Client: The target is a bacterial Rieske 2Fe-2S domain-containing protein.

Target sequence: MKASSDYSPGTSRPAGEYPVGQASDFSERQARVFVINGIEIGVYRRGSRFYAYRNTCPHQGGPVCEGMVLGKVEPNVEGDRTITGERFSEDLLHIVCPWHGYEYDLTTGRCVTDSRMRLRTHDVVQRGEELYVRA

Starting minibinder sequence: QGPADKTKQLRFEKDGVPIEFMVFAFKQPNGKYKVNMYLSIDDGKLEKSNRSEDKEVSKEEADKIFKNAKKVALELAKELQ

Folding the sequences together gives this model.
């Protein structure tokens, strides 16, 4: 789901910071996408932290922040160290670009299969319950 | 494996439960396709990933999956439950 936030000139907010709502507006499995100065930026919540990425997959420009968030597939390791299959991690989340399926670590923006690719990162500033993206 | 030749993404609800489905098709040198599917039910409480480990399918079979993507997602959801 996309959300739009226009720049609001004439406010006392620091230059280059754009409001994106309150911390309680965000779930952990779907970005909210904002249009800031003509650029789409997706904002993710993970626990008490927030991550913002340009909605442009470095592969070929796909709308990466509109993709699924899935747990990392990990080997299922038993107490005796044997592997009995695979499971989805509850702690490590990946963003899956909807164009070609490239996956990115949610907290770092790095592509999991190609270390040369990473999502363009923007800072998120939190003041009380209010969130801002630096763009 | 390189970029997908065809992609579809769906978000919908069944009985008030959110379902998200992505499907990718990768054309192979022999003219067949590998089809990868990703399913998330209830915001990730149940997840299924069917990556390139499945056998290749004909173009016709791949096209049917994409044409009927919601039905495919629902059938896969039943298999998880």
């Amino acid at each position: 789901m996309k959300a739009s936030s226009d720049y609001s000139p004439g406010t006392s907010r620091p230059a280059g910071e754009y409001p994106v709502g309150q911390a309680s507006d965000f779930s952990e499995r779907q970005a909210r996408v904002f249009v800031i100065n003509g650029i789409e930026i997706g904002v993710y919540r993970r626990g008490s932290r927030f991550y913002a990425y340009r909605n442009t997959c470095p592969h070929q420009g796909g709308p990466v922040c509109e993709g699924m968030v899935l747990g990392k597939v990990e080997p299922n390791v038993e107490g005796d160290r044997t592997i009995t299959g695979e499971r989805f991690s509850e702690d490590l989340l990946h963003i899956v670009c909807p164009w070609h399926g490239y996956e990115y670590d949610l907290t770092t923006g790095r592509c999991v299969t190609d270390s040369r690719m990473r999502l363009r990162t923007h800072d998120v500033v939190q003041r009380g319950e209010e969130l801002y993206v630096r763009a | 494996q390189g970029p997908a030749d065809k992609t579809k993404q769906l978000r919908f609800e069944k009985d008030g439960v959110p379902i998200e489905f992505m499907v990718f098709a990768f054309k192979q040198p022999n003219g067949k396709y590998k089809v990868n599917m990703y399913l998330s039910i209830d915001d990730g409480k149940l997840e299924k990933s069917n990556r390139s480990e499945d056998k290749e399918v004909s173009k016709e079979e791949a096209d049917k999956i994409f044409k009927n993507a919601k039905k495919v997602a629902l059938e896969l959801a039943k298999e998880l439950q």

Consultant: All structures and outcomes here come from computational prediction, and none has been tested experimentally.

Client: With the starting design as the reference, what does F24Y do?

Consultant: It is computed to be unfavorable. Binder F24, on strand 2, rests against target V96, P98, H100 and G101. With tyrosine, the binder cannot be placed reliably, perhaps because this largely nonpolar patch accommodates a hydroxyl poorly.

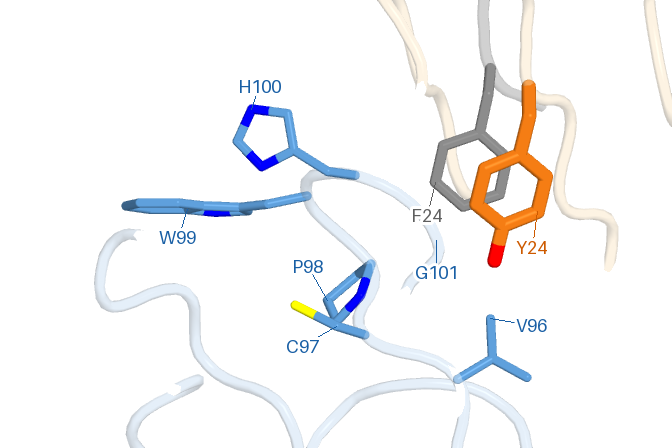
F24Y near target V96, P98, H100 and G101, with the old side chain gray, the new one orange and target residues blue. Here and below, any dashes link polar atoms that lie close in one sampled model; the discussion ignores those that don't recur across predictions.

Client: And Q9S, on strand 1?

Consultant: That substitution is computed to be unfavorable. Binder Q9 hydrogen-bonds to the target's E66 backbone and touches its P98. Serine is probably too short for both, and the pose becomes uncertain.

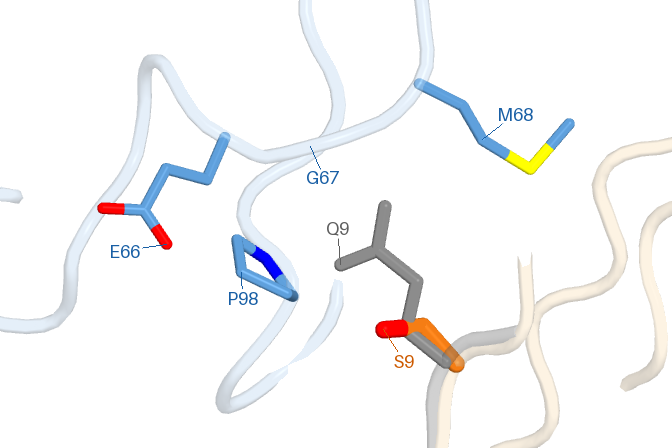
Q9S overlaid on the earlier pose, near target E66 and P98.

Client: What about M22V+S40W?

Consultant: The pair is computed to be unfavorable. Binder M22 lies against the target's hydrophobic M68, V96 and P98, while S40 only grazes M68. No dependable pose emerges; valine may lack reach, or tryptophan may crowd the interface.

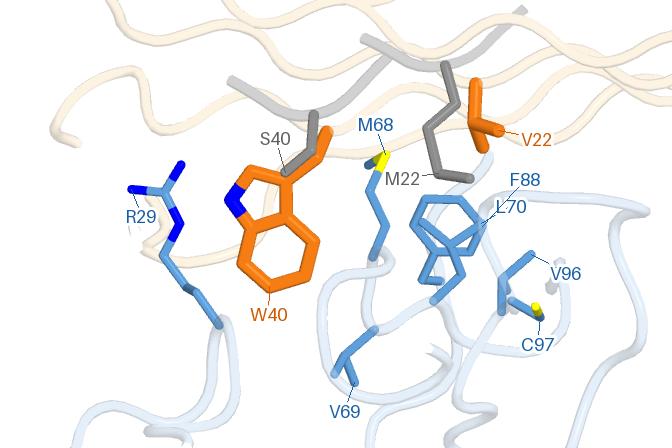
M22V+S40W beside target M68, L70 and V96.

Client: How does R11W+E20D fare?

Consultant: It is computed to be strongly unfavorable, with no clear binding arrangement. In the reference, binder R11 hydrogen-bonds to the backbone of target E66 and G67, and binder E20 contacts target M68. Tryptophan cannot mimic arginine's donors and aspartate shortens the reach, so either could be responsible.

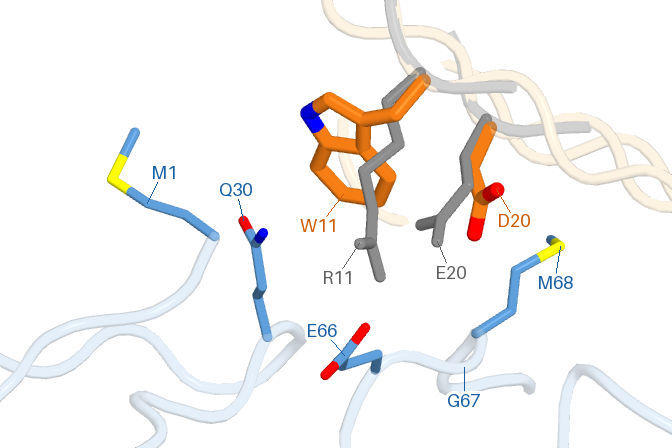
R11W+E20D overlaid on the earlier pose, near target E66, G67 and M68.

Client: And E20K alone?

Consultant: Reversing the charge is computed to be unfavorable. The binder loses its defined pose, and E20's contact with target M68 has no reliable replacement. Repulsion from the target's nearby R29 is one possible cause.

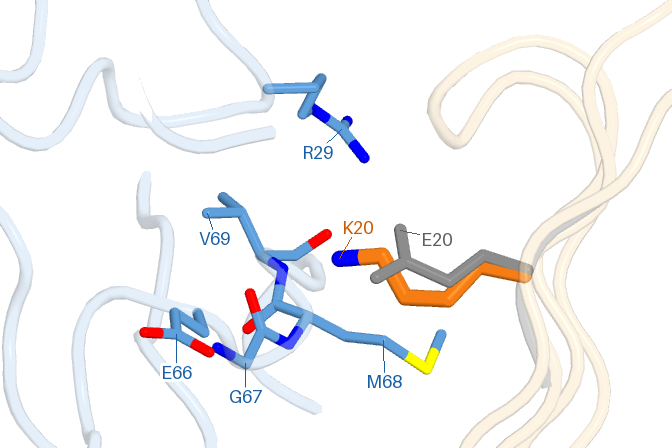
E20K overlaid on the earlier pose, near target R29 and M68.

Client: What happens with R51H, on strand 4?

Consultant: This variant is computed to be about neutral, so the reference stays. Binder R51 touches target V73 and forms a salt bridge with target E103, whereas histidine merely brushes V73 and E86. The bridge seems dispensable here.

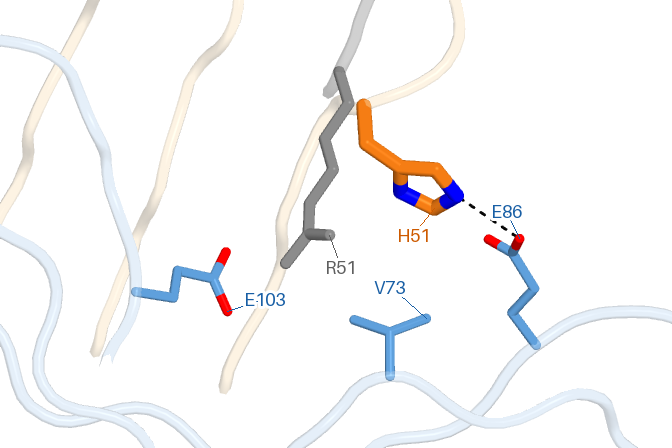
R51H with target V73, E86 and E103.

Client: What about F26L+Y38E?

Consultant: Together they are computed to be very unfavorable, leaving the placement unresolved. Binder F26 only skims target H100, but Y38, on strand 3, covers target M68 and L70. A charge against those hydrophobic residues is plausibly costly, though leucine may contribute too.

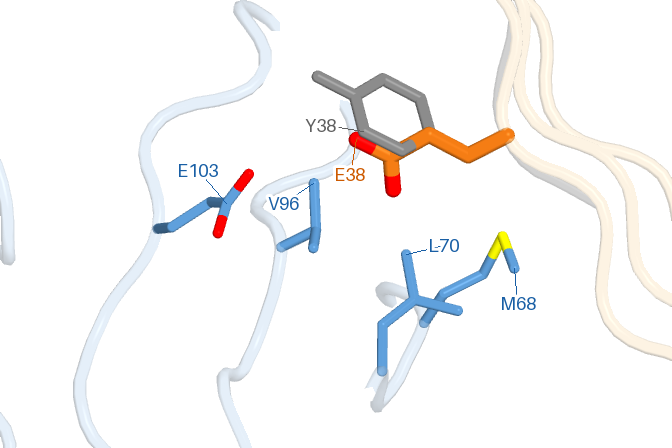
Y38E overlaid on the earlier pose, near target M68, L70, V96 and E103.

Client: And Y38F+E47M?

Consultant: This combination is computed to be strongly favorable and becomes the reference. Binder F38 keeps target M68 and L70 and adds V96 and E103. Binder M47 retains target F88 but gives up glutamate's L70 contact and R29 salt bridge. The pose shifts: binder G2 and A4 gain backbone hydrogen bonds to target H100 and W99, respectively, while T7 loses its bond to W99. Less polar side chains may suit this hydrophobic surface, but neither substitution can be credited alone.

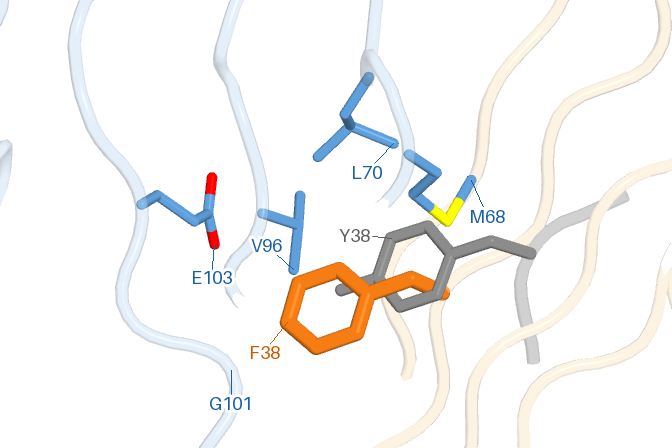
Y38F against target M68, L70, V96 and E103.

Client: How about L39F+K48L?

Consultant: That variant is computed to be markedly unfavorable, with no trustworthy pose. Binder L39 makes only glancing contact with target M68 and L70, as does K48 with target E86 and F88. Such light contacts do not explain the result.

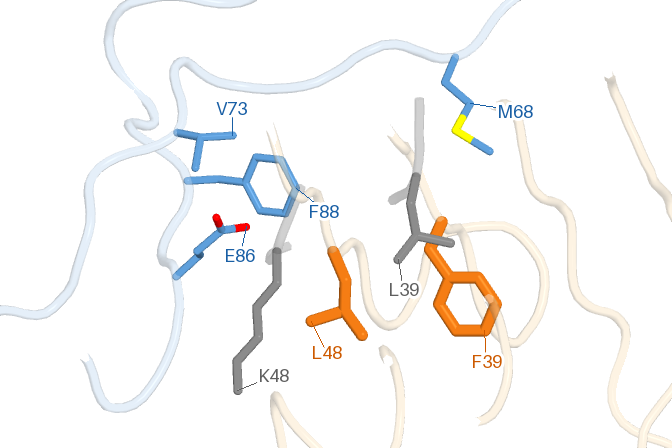
L39F+K48L near target M68, E86 and F88.

Client: What does A4E+R51Y do?

Consultant: It is computed to be unfavorable. Binder A4's backbone bond to target W99 disappears, as do R51's contact with target L70 and its E103 salt bridge. Neither replacement holds a lasting contact, and neighboring G2 and P3 lose their hold on target H100 and W99. Since R51H was tolerated earlier, the disturbed N-terminal loop is a suspect, but an unproven one.

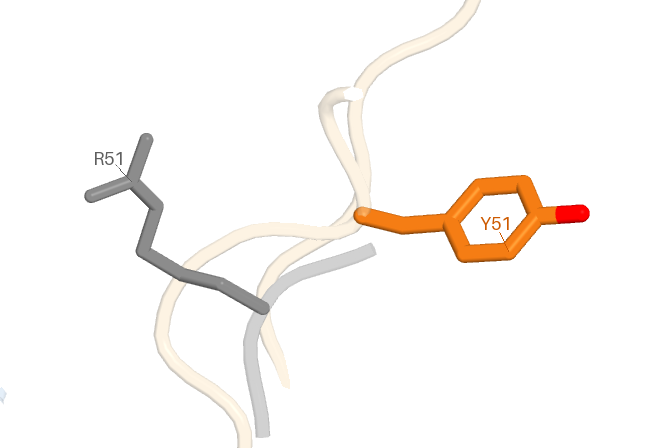
R51Y with the old binder laid onto the new pose and no target residue close enough to draw.

Client: And R11I?

Consultant: Isoleucine there is computed to be unfavorable. Binder R11 hydrogen-bonds to target Q30 and the backbone of E66 and G67. Isoleucine has no side-chain donor and makes no persistent contact, which likely explains the cost.

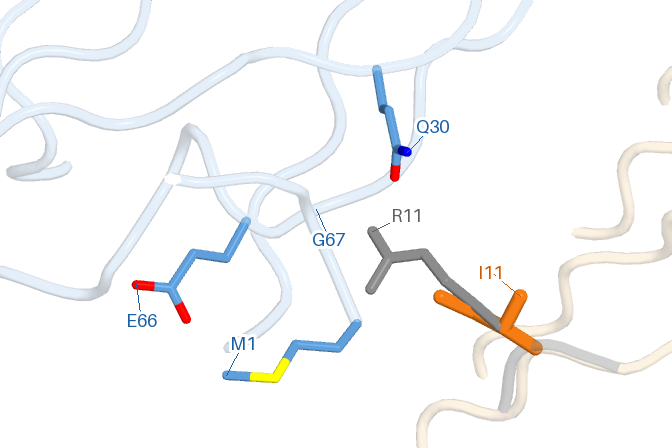
R11I near target Q30, E66 and G67.

Client: What about N50Y, on strand 4?

Consultant: N50Y is computed to be favorable and joins the reference. Both side chains just graze target L70, so the benefit looks indirect. Binder S49 gains a backbone hydrogen bond with target K72 and a contact with V73, while binder M47 reaches target R29. Tyrosine, comfortable in β-strands, may help position this strand.

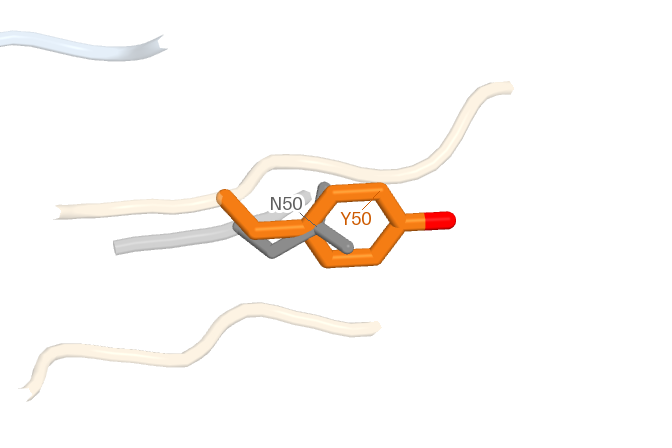
N50Y, with no target residue close enough to draw.

Client: How does P3R fare?

Consultant: The computed effect is strongly unfavorable. Arginine touches target W99 just as proline does, yet distant binder S49 loses its V73 contact and its backbone bonds to target K72 and E74. Proline's rigidity may help align the binder, though the local contacts offer no explanation.

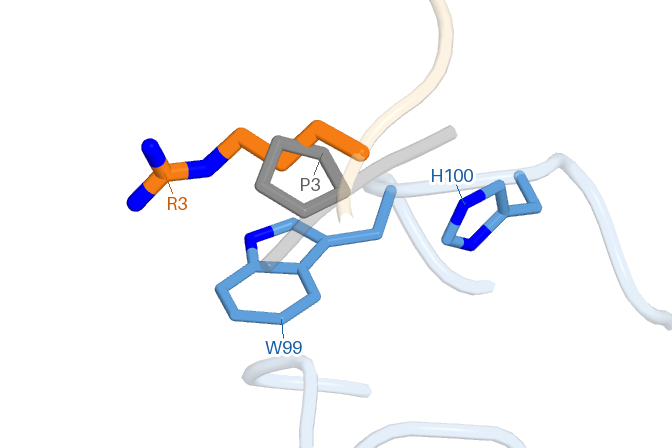
P3R beside target W99 and H100.

Client: And E20Y+L80F?

Consultant: These substitutions are computed to be favorable, and both enter the reference. Binder E20 touches only target M68, whereas tyrosine spans R29, M68 and L70, a mix of arginine and hydrophobic surface that plausibly suits a ring. On the binder's helix, L80F loses a contact with target E74. As the pose shifts, binder M22 gains target L70 and binder L46 gains target F88, but R11 releases the target's E66 and G67 backbone. Y20 looks the likelier contributor, although it is not tested alone.

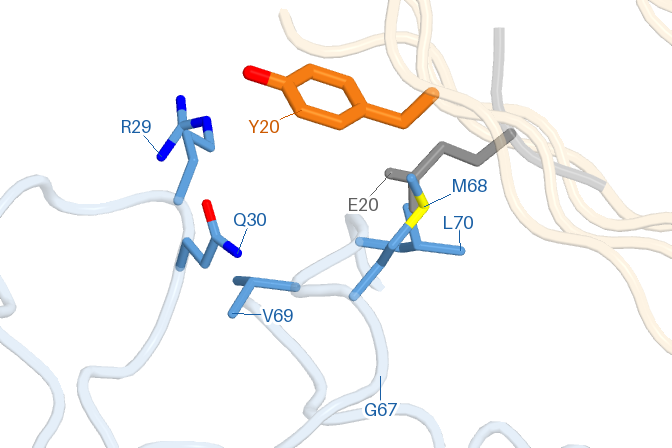
E20Y against target R29, M68 and L70.

Client: What happens with F26Y?

Consultant: It is computed to be highly unfavorable. Binder F26 now leans on target H100; tyrosine keeps that contact and adds a hydrogen bond to H100's backbone. However, the binder moves, separating its Q9 from target E66 and M68 and its Y20 from target L70. The new contacts apparently fail to compensate.

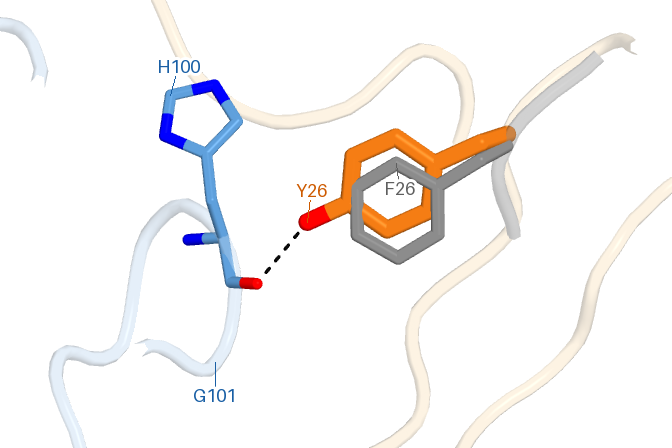
F26Y near target H100 and G101, with the old binder laid onto the new pose.

Client: And F21W+F26L?

Consultant: This pair is computed to be very unfavorable. Binder L26 still touches target H100, while W21 loses phenylalanine's faint contact with target M68. The pose shifts, costing the same Q9 and Y20 contacts as F26Y. That suggests position 26 helps set the orientation, though F21W could also matter.

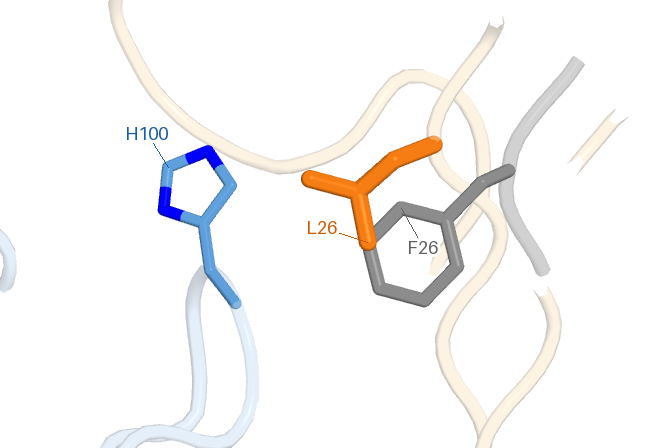
F26L beside target H100.

Client: What about S40Y+L46Y?

Consultant: The variant is computed to be strongly unfavorable, and its pose is uncertain. Binder S40 sits against target L70 and hydrogen-bonds to the G71 backbone, while binder L46 meets target F88. Either tyrosine may be too bulky; the earlier S40W variant hints at limited room at position 40.

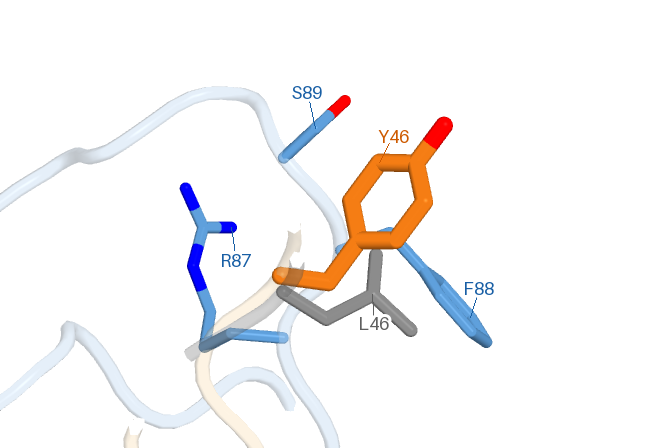
L46Y overlaid on the earlier pose, near target R87, F88 and S89.

Client: Which design comes out best overall?

Consultant: The one carrying E20Y+Y38F+E47M+N50Y+L80F. It is computed to be far more favorable than the start, with a confidently predicted interface.

Its sequence is: QGPADKTKQLRFEKDGVPIYFMVFAFKQPNGKYKVNMFLSIDDGKLMKSYRSEDKEVSKEEADKIFKNAKKVALELAKEFQ

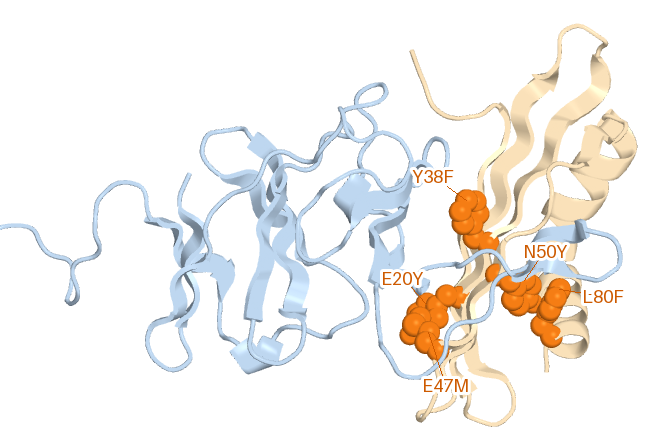
The final complex, with the target pale blue, the binder pale orange and side chains differing from the start as orange spheres.

Client: So what does this target want from a binder?

Consultant: The predictions favor aromatic and hydrophobic side chains at binder Y20, M22, F38 and M47, which together cover target M68, L70 and V96. Binder F24 and F26 meet the target's P98–G101 stretch and do best as phenylalanine. The binder's N-terminal loop, with proline at 3, adds backbone bonds to target W99 and H100.

Around that core, they favor glutamine at binder 9 to reach the target's E66 backbone, small serines at 40 and 49 for its G71 backbone, leucine at 46 against its F88, and tyrosine at 50, apparently as indirect support. Binder D42 and R51 form salt bridges with target R29 and E103, though the latter seemed optional early on.

They argue against hydroxyls on rings 24 and 26, lysine at 20, arginine at 3, and shortening Q9. Isoleucine at 11 is also disfavored, at least in the earlier pose. Bulk at 40 and charge at 38 look risky too, though that evidence comes only from paired substitutions.